Side-chain changes in a nanobody against a LexA DNA-binding domain

Our target is a LexA repressor DNA-binding domain-containing protein from Streptomyces, possibly just one domain of it: MSQRPSERQVQIMRALRTWIADHGKGPSVRQLGGLVGLCSTGSVAYQLDRLEAQGLISRSDRPWRSVRLGS

Our starting nanobody is: QVQLVESGGGSVQPGESLRLSCQASGRISNLVEMAWYRQAPGKQRELVARIDLEGETNYGDSAWGRFTISRDNTRNTVYLQMTSLNVEDTAVYYCNGAKFRLGGTFSLEPYWGRGTQVTVSS

The predicted pose of the binder on its target:
Amino acid sequence: MSQRPSERQVQIMRALRTWIADHGKGPSVRQLGGLVGLCSTGSVAYQLDRLEAQGLISRSDRPWRSVRLGS
Amino acid sequence: QVQLVESGGGSVQPGESLRLSCQASGRISNLVEMAWYRQAPGKQRELVARIDLEGETNYGDSAWGRFTISRDNTRNTVYLQMTSLNVEDTAVYYCNGAKFRLGGTFSLEPYWGRGTQVTVSS
């Protein structure tokens, strides 16, 4: 079944695109939380888990593990 | 991993139209934006058209007013309708898609097709 991003997911993705356009690089997770009004890292992590589950972002892995770039 | 395959290229005469298609192996609804780029011999690759998740479009100077980008999520396809073609539009046209990636910070992860040749000659 086709899935559309939720309004919240669209807000997050637009904020990311705007930030990257303005700064030439992406924000950190903490910067994103501040940008979209999520007050805690837990709230941001929850939204990111949902985005990843919907296929709207990919993750290079957790910050405690190596990132597999170029593989 | 997303694979993009272009089709619809070919040889046409000036003033004619072509429609390019780009088929994705994954769902294009998962891509934050899709775009067409082109590269003529001896020139740098340039943006032709871009379309985001919500259908908002942007066009490069060379394409404005003549080309239209659209996407069809049910067919998993992005299109470039080209009209009023001239010899300067001769190039390899590349499909591009982008998906957000989180590492230490967010970034856009690009995916590129192999390209399709468009040749405009009298």

We number each chain sequentially, without an antibody numbering scheme. Every structure and binding effect here is computed rather than measured.

The site includes a target helix carrying V10, M13, R14, L16, R17 and I20, a stretch from G26 to L32, and a loop from G55 to S60. Initially, the binder's CDR1 meets target G55, and its CDR2 faces the helix, forming salt bridges from D52 to target R17 and from E54 to target R14. CDR3 spans the site, with hydrogen bonds to the target's backbone. Each round alters the best design so far, which we call the reference.

Round 1. With L53I in CDR2 and L108T in CDR3, predicted binding suffers. In the reference, binder L53 rests against target M13 and binder L108 against target I20. The variant cannot be placed on the target with confidence, so we have no new contacts to read. Branching nearer the backbone, or threonine's polarity, may spoil these hydrophobic pairings. We keep the starting design.

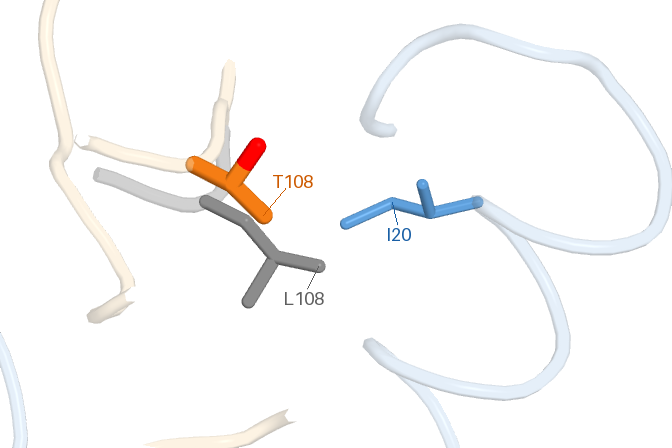
L108T beside target I20, with the old side chain in gray, the new one in orange and target residues in blue. The close-ups each come from a single predicted structure, whose polar contacts are dashed; a bond that most other predictions lack is treated as absent in the text.

Round 2. As a result of N30I in CDR1 and E54W in CDR2, the binder gains predicted affinity. Binder residue 30 moves from target G55 to L56, a natural partner for isoleucine. Binder W54 gives up the salt bridge but lies against target V10, M13 and R14. Added nonpolar contact plausibly outweighs the lost charge pair, though we cannot divide the credit. Both substitutions enter the reference.

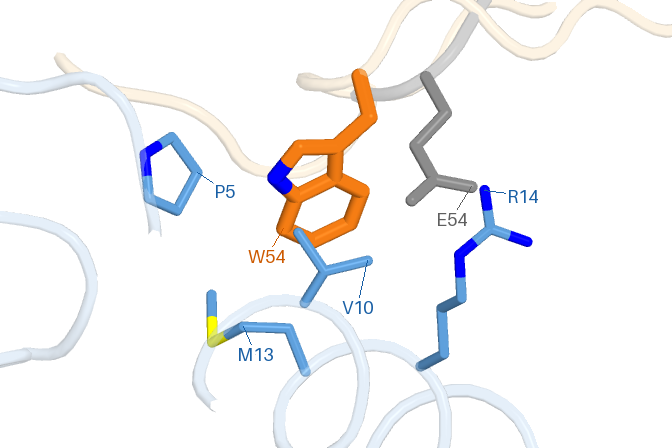
E54W with target P5, V10, M13 and R14.

Round 3. The D52Y substitution in CDR2 greatly enhances predicted affinity. In the current reference, binder D52 no longer holds its initial salt bridge or any steady target contact, whereas tyrosine packs against target R17. An aromatic ring can lie along arginine's flat guanidinium group and aliphatic stem, which may explain the gain. We carry Y52 forward.

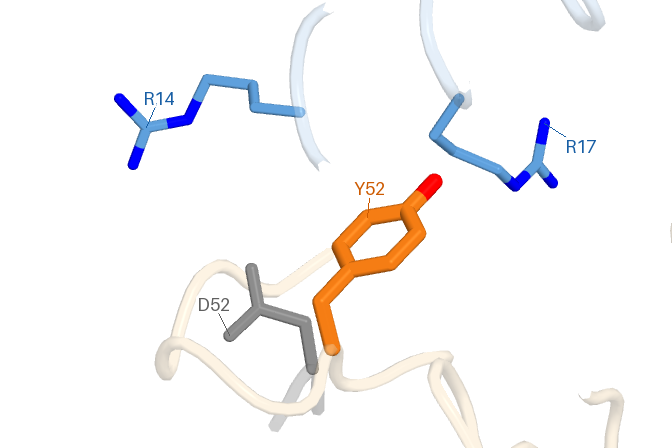
D52Y with target R14 and R17.

Round 4. For this binder, L102M with F106Y, both in CDR3, is predicted to hinder binding severely. Binder residue 102 keeps its backbone hydrogen bonds to target S58 and S60 but trades V29 for R59. Binder F106 sits among target L16, P27, S28, V29, L32 and L48 and bonds to the backbone of G26 and P27; tyrosine holds none of this steadily. The largely hydrophobic pocket may reject a hydroxyl, although methionine could share the blame. The reference stands.

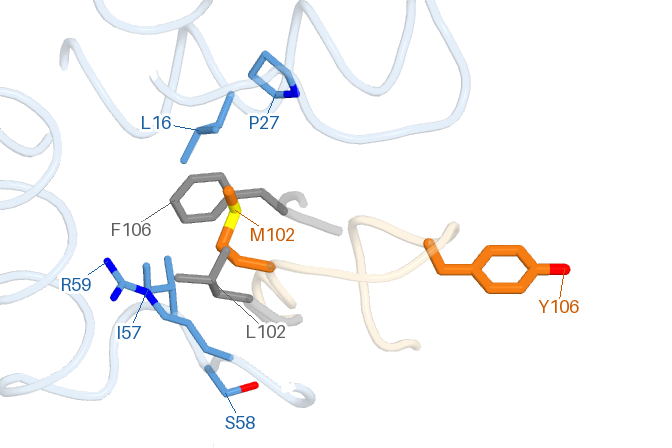
F106Y and L102M with target L16, P27, I57, S58 and R59, the old binder laid onto the new pose.

Round 5. With W54Q in CDR2, modelled binding suffers badly. Tryptophan covers target V10, M13 and R14, while glutamine reaches V10 and R14 but misses M13. A slim, polar side chain presumably cannot replace the broad indole ring against this helix. We retain W54.

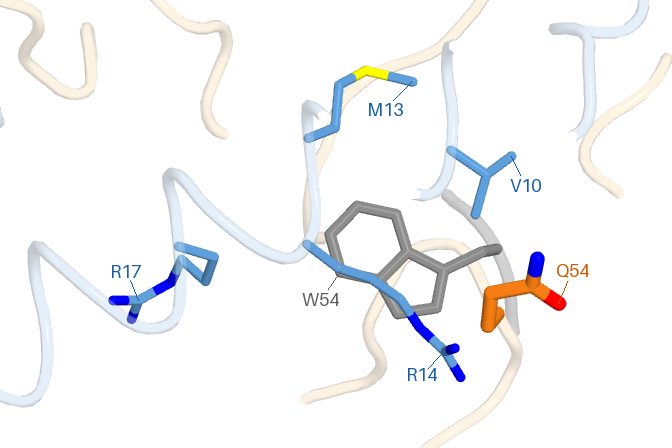
W54Q with target V10, M13, R14 and R17.

Round 6. As a result of L108W in CDR3, much predicted affinity is lost. Leucine fits against target R17 and I20, but tryptophan only grazes I20. Binder I30 gains a backbone hydrogen bond to target G55, and binder V32 reaches target M13, without making up the loss. The ring seems too bulky to settle where leucine does, so L108 stays.

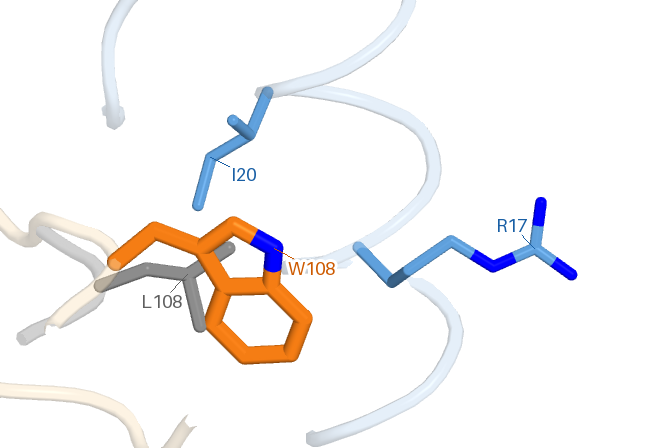
L108W with target R17 and I20.

Round 7. Together, the CDR3 substitutions F100M and G104S enhance predicted affinity. Binder M100 keeps phenylalanine's contacts with target M13, L16 and I57 and its backbone bond to S58, while exchanging R17 for I20. Binder S104 brushes target S28, where glycine makes no steady contact. Elsewhere, binder I30 reaches target P5 and swaps packing on G55 for a backbone bond, and target M13 gains binder V32 but loses binder W54. Flexible methionine may fit this hydrophobic patch better, but neither change is isolated. Both join the reference.

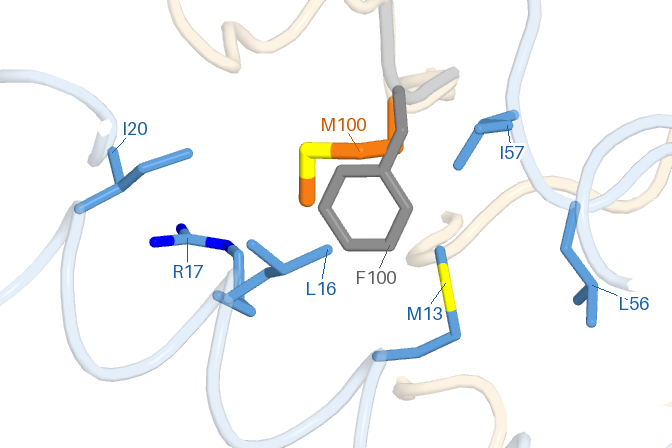
F100M with target M13, L16, R17, I20, L56 and I57.

Round 8. For this binder, I28H in CDR1 is about neutral for predicted binding. Either side chain merely skims target G55, suggesting a position at the rim of the interface. Binder R101 picks up target S60 while binder I30 loses target P5. We leave the reference unchanged.

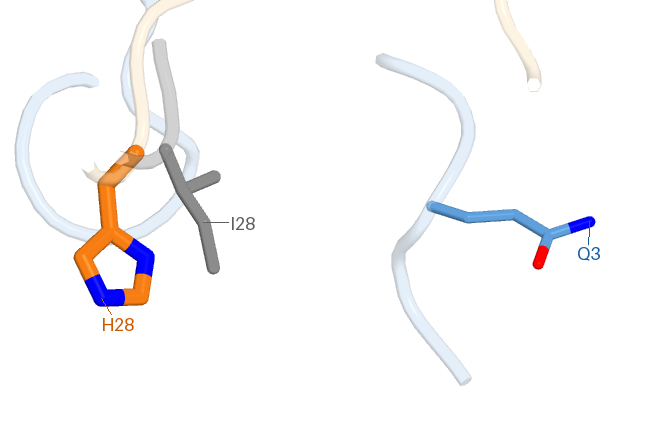
I28H with target Q3.

Round 9. With W54E in CDR2 and F106I in CDR3, predicted binding suffers heavily. In the reference, binder W54 now lies on target R14 and R17, and binder F106 fills its hydrophobic pocket. The variant has no reliable placement, so contacts cannot tell us which removed ring matters more. Neither substitution is kept.

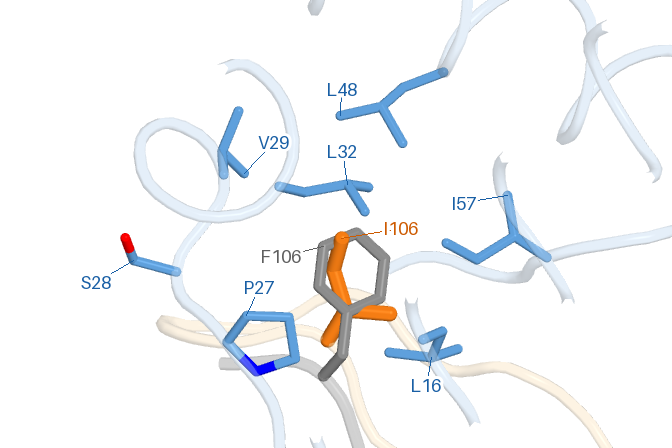
F106I with target L16, P27, S28, V29, L32, L48 and I57.

Round 10. As a result of I28H in CDR1 and Y52F in CDR2, predicted affinity is neither appreciably gained nor lost. Binder H28 again skims target G55, and binder F52 rests on target R17 as tyrosine does. Since I28H alone is about neutral, we infer that the ring at 52 matters more than its hydroxyl. The reference stays.

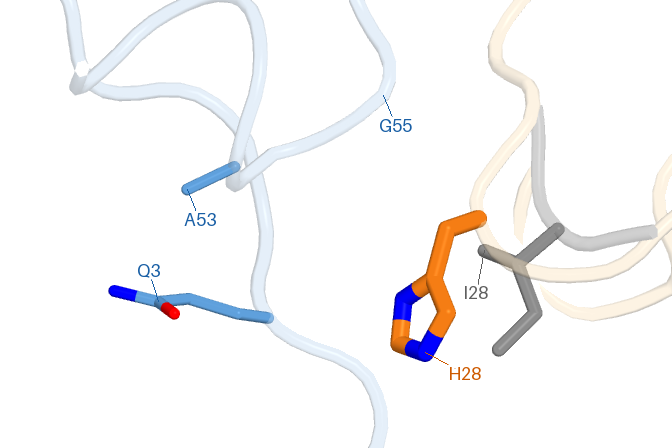
I28H with target Q3, A53 and G55.

Round 11. The substitutions I30N in CDR1 and F106I in CDR3 sharply reduce predicted affinity. Binder N30 touches target G55 but loses the backbone bond there, along with P5 and L56. Binder I106 retains only target L16 and the backbone bond to G26. Its neighbors loosen too: binder L102 leaves target V29, and binder T105 leaves target P27 and S28, although binder W54 regains target M13. Isoleucine may underfill the pocket, but the CDR1 losses could also contribute. We discard both.

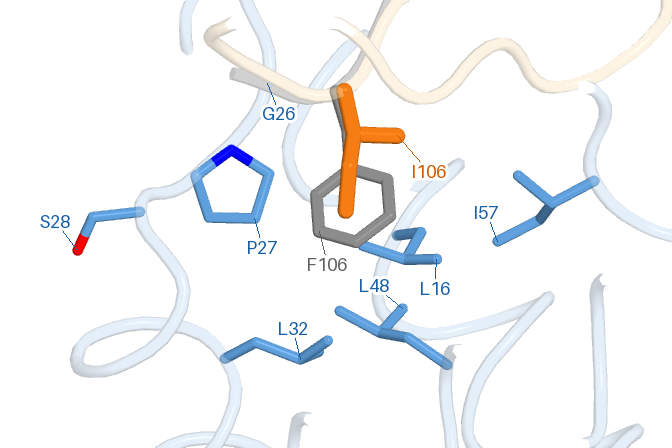
F106I with target L16, G26, P27, S28, L32, L48 and I57.

Round 12. For this binder, I28R in CDR1 with W54S in CDR2 is expected to hinder binding greatly. Binder R28 goes from skimming target G55 to hydrogen bonding with the backbone of target A53. Binder S54, however, abandons target R14 and R17 and scarcely reaches V10, while binder K99 loses target S58. Given round 5, the missing indole is the likelier cause. The reference holds.

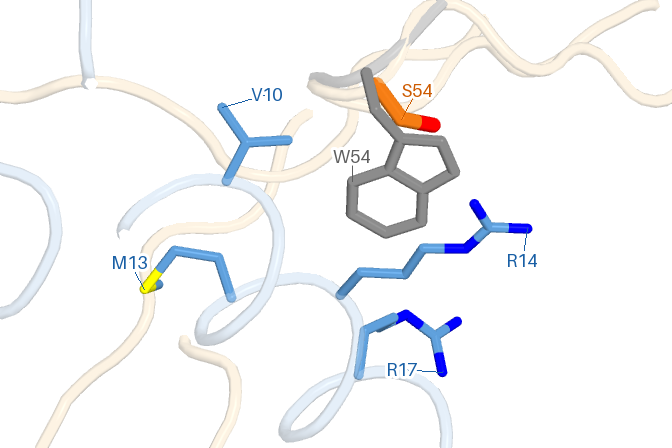
W54S with target V10, M13, R14 and R17.

Round 13. With E56T in CDR2 and S107R in CDR3, predicted binding is essentially unaffected. Binder E56 has no steady partner, and threonine only brushes target R14. At binder position 107, serine and arginine alike graze target I20. Both positions appear peripheral, and we adopt neither change.

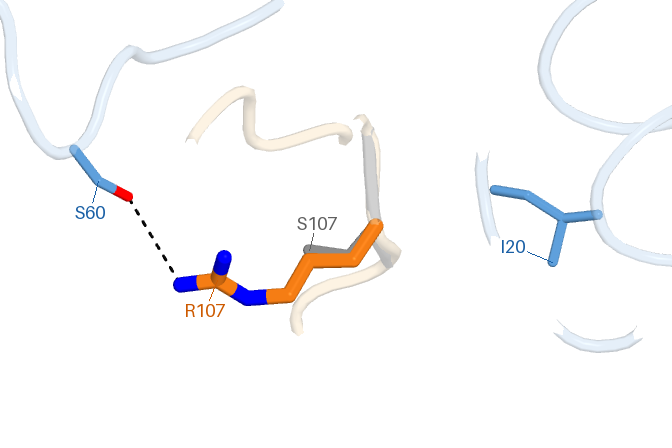
S107R with target I20 and S60.

Round 14. As a result of S104R in CDR3, computed affinity stays about level. Arginine, like serine, makes only glancing contact with target S28, so its added length and charge apparently find no firm partner. We keep S104.

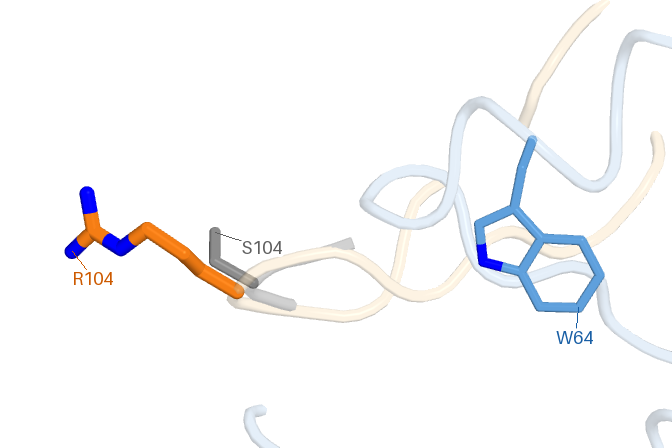
S104R with target W64.

Round 15. The substitutions S29D in CDR1 and T105V in CDR3 are roughly neutral with respect to predicted affinity. Binder residue 29 skims target G55 either way. Valine, shaped much like threonine, preserves the packing on target P27 and S28, suggesting that the hydroxyl is dispensable. Binder F106 adds target I57 while binder K99 loses target S58. The reference is unchanged.

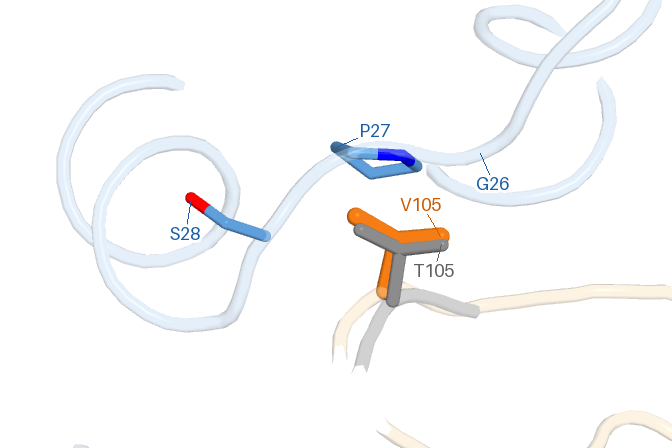
T105V with target G26, P27 and S28.

Round 16. For this binder, W54Y in CDR2 hinders predicted binding. Tyrosine spreads over target P5, V10, M13 and R14 but leaves R17. Around it, target R17 switches its salt bridge from binder E33 to E56, binder I30 trades target P5 for G55, binder V32 loses target M13, and binder L53 gains target L56. This reshuffling does not clearly explain the decline, but it shows that touching more residues need not help. W54 remains.

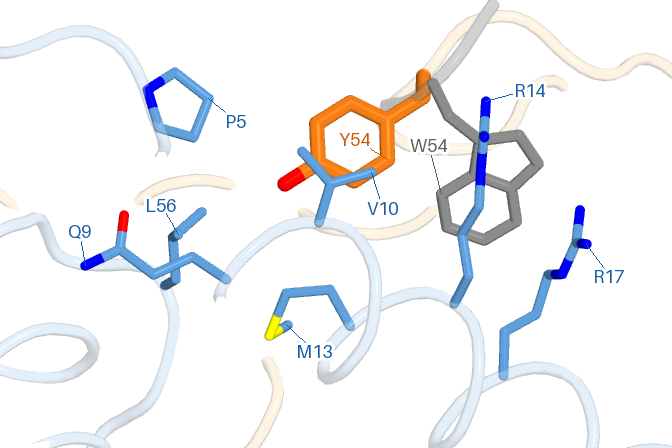
W54Y with target P5, Q9, V10, M13, R14, R17 and L56.

Round 17. With W54E alone in CDR2, modelled binding suffers. Glutamate forms salt bridges with target R14 and R17, the residues tryptophan packs against. Target R17 again switches from binder E33 to E56. Binder I30 loses target P5 and binder K99 loses target S58, while binder F106 gains target I57. Exposed charge pairs compete with water, which may leave them worth less than the indole's packing. The larger drop in round 9 suggests that F106I adds harm there. We keep the reference.

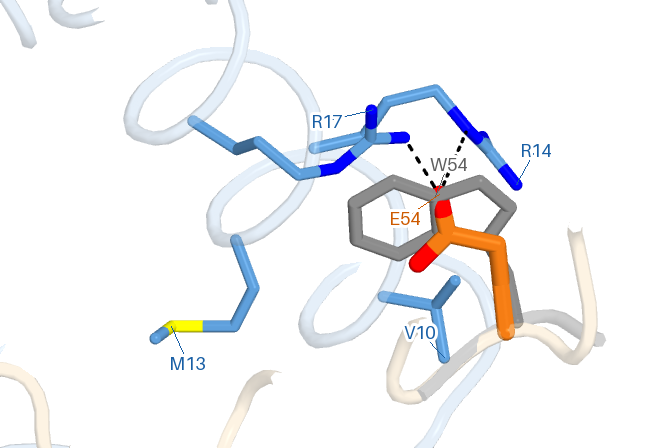
W54E with target V10, M13, R14 and R17.

Round 18. As a result of I28N in CDR1 and K99R in CDR3, predicted affinity hardly moves. Binder N28 lightly brushes target A53, Q54 and G55, where isoleucine brushes only G55. Binder R99 rests on target S58 just as lysine does, so either long, basic side chain seems to serve. Neither is carried forward.

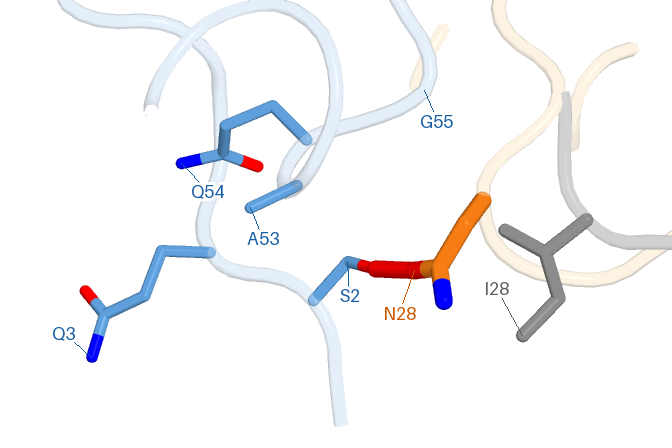
I28N with target S2, Q3, A53, Q54 and G55.

The best design is therefore the reference from round 7, carrying N30I, D52Y, E54W, F100M and G104S. It has a confidently modelled interface and is predicted to bind far better than the start: QVQLVESGGGSVQPGESLRLSCQASGRISILVEMAWYRQAPGKQRELVARIYLWGETNYGDSAWGRFTISRDNTRNTVYLQMTSLNVEDTAVYYCNGAKMRLGSTFSLEPYWGRGTQVTVSS

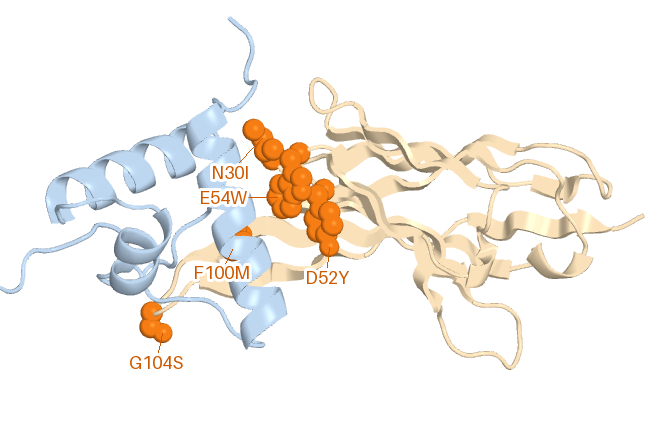
The final complex, with the target in pale blue, the binder in pale orange and side chains that differ from the start as orange spheres.

So what does this target want? Along its helix, the predictions favor aromatic rings against the arginines: tyrosine or phenylalanine at binder position 52 on target R17, and tryptophan at 54 on target R14 and R17. Binder E33 supplies a salt bridge to target R17, although the like charge of binder R50 sits close by.

In CDR3, they favor phenylalanine at 106 in the pocket lined by target L16, P27, V29, L32 and L48, and leucine at 108 against target R17 and I20. Binder M100 and L102 add hydrophobic packing and backbone bonds to the target's S58 to S60 segment. Binder I30 covers target P5 and L56, and binder V32 and L53 cover target M13. The evidence for I30, L53, M100, L102 and F106 comes only from paired substitutions, and V32 and E33 are untested.

The predictions disfavor tryptophan at binder position 108 and every replacement tried for W54, even one that makes salt bridges. Every variant that replaces F106 also fares far worse. Binder positions 28, 29, 56, 99, 104, 105 and 107 tolerate the changes tried, with little predicted gain or loss.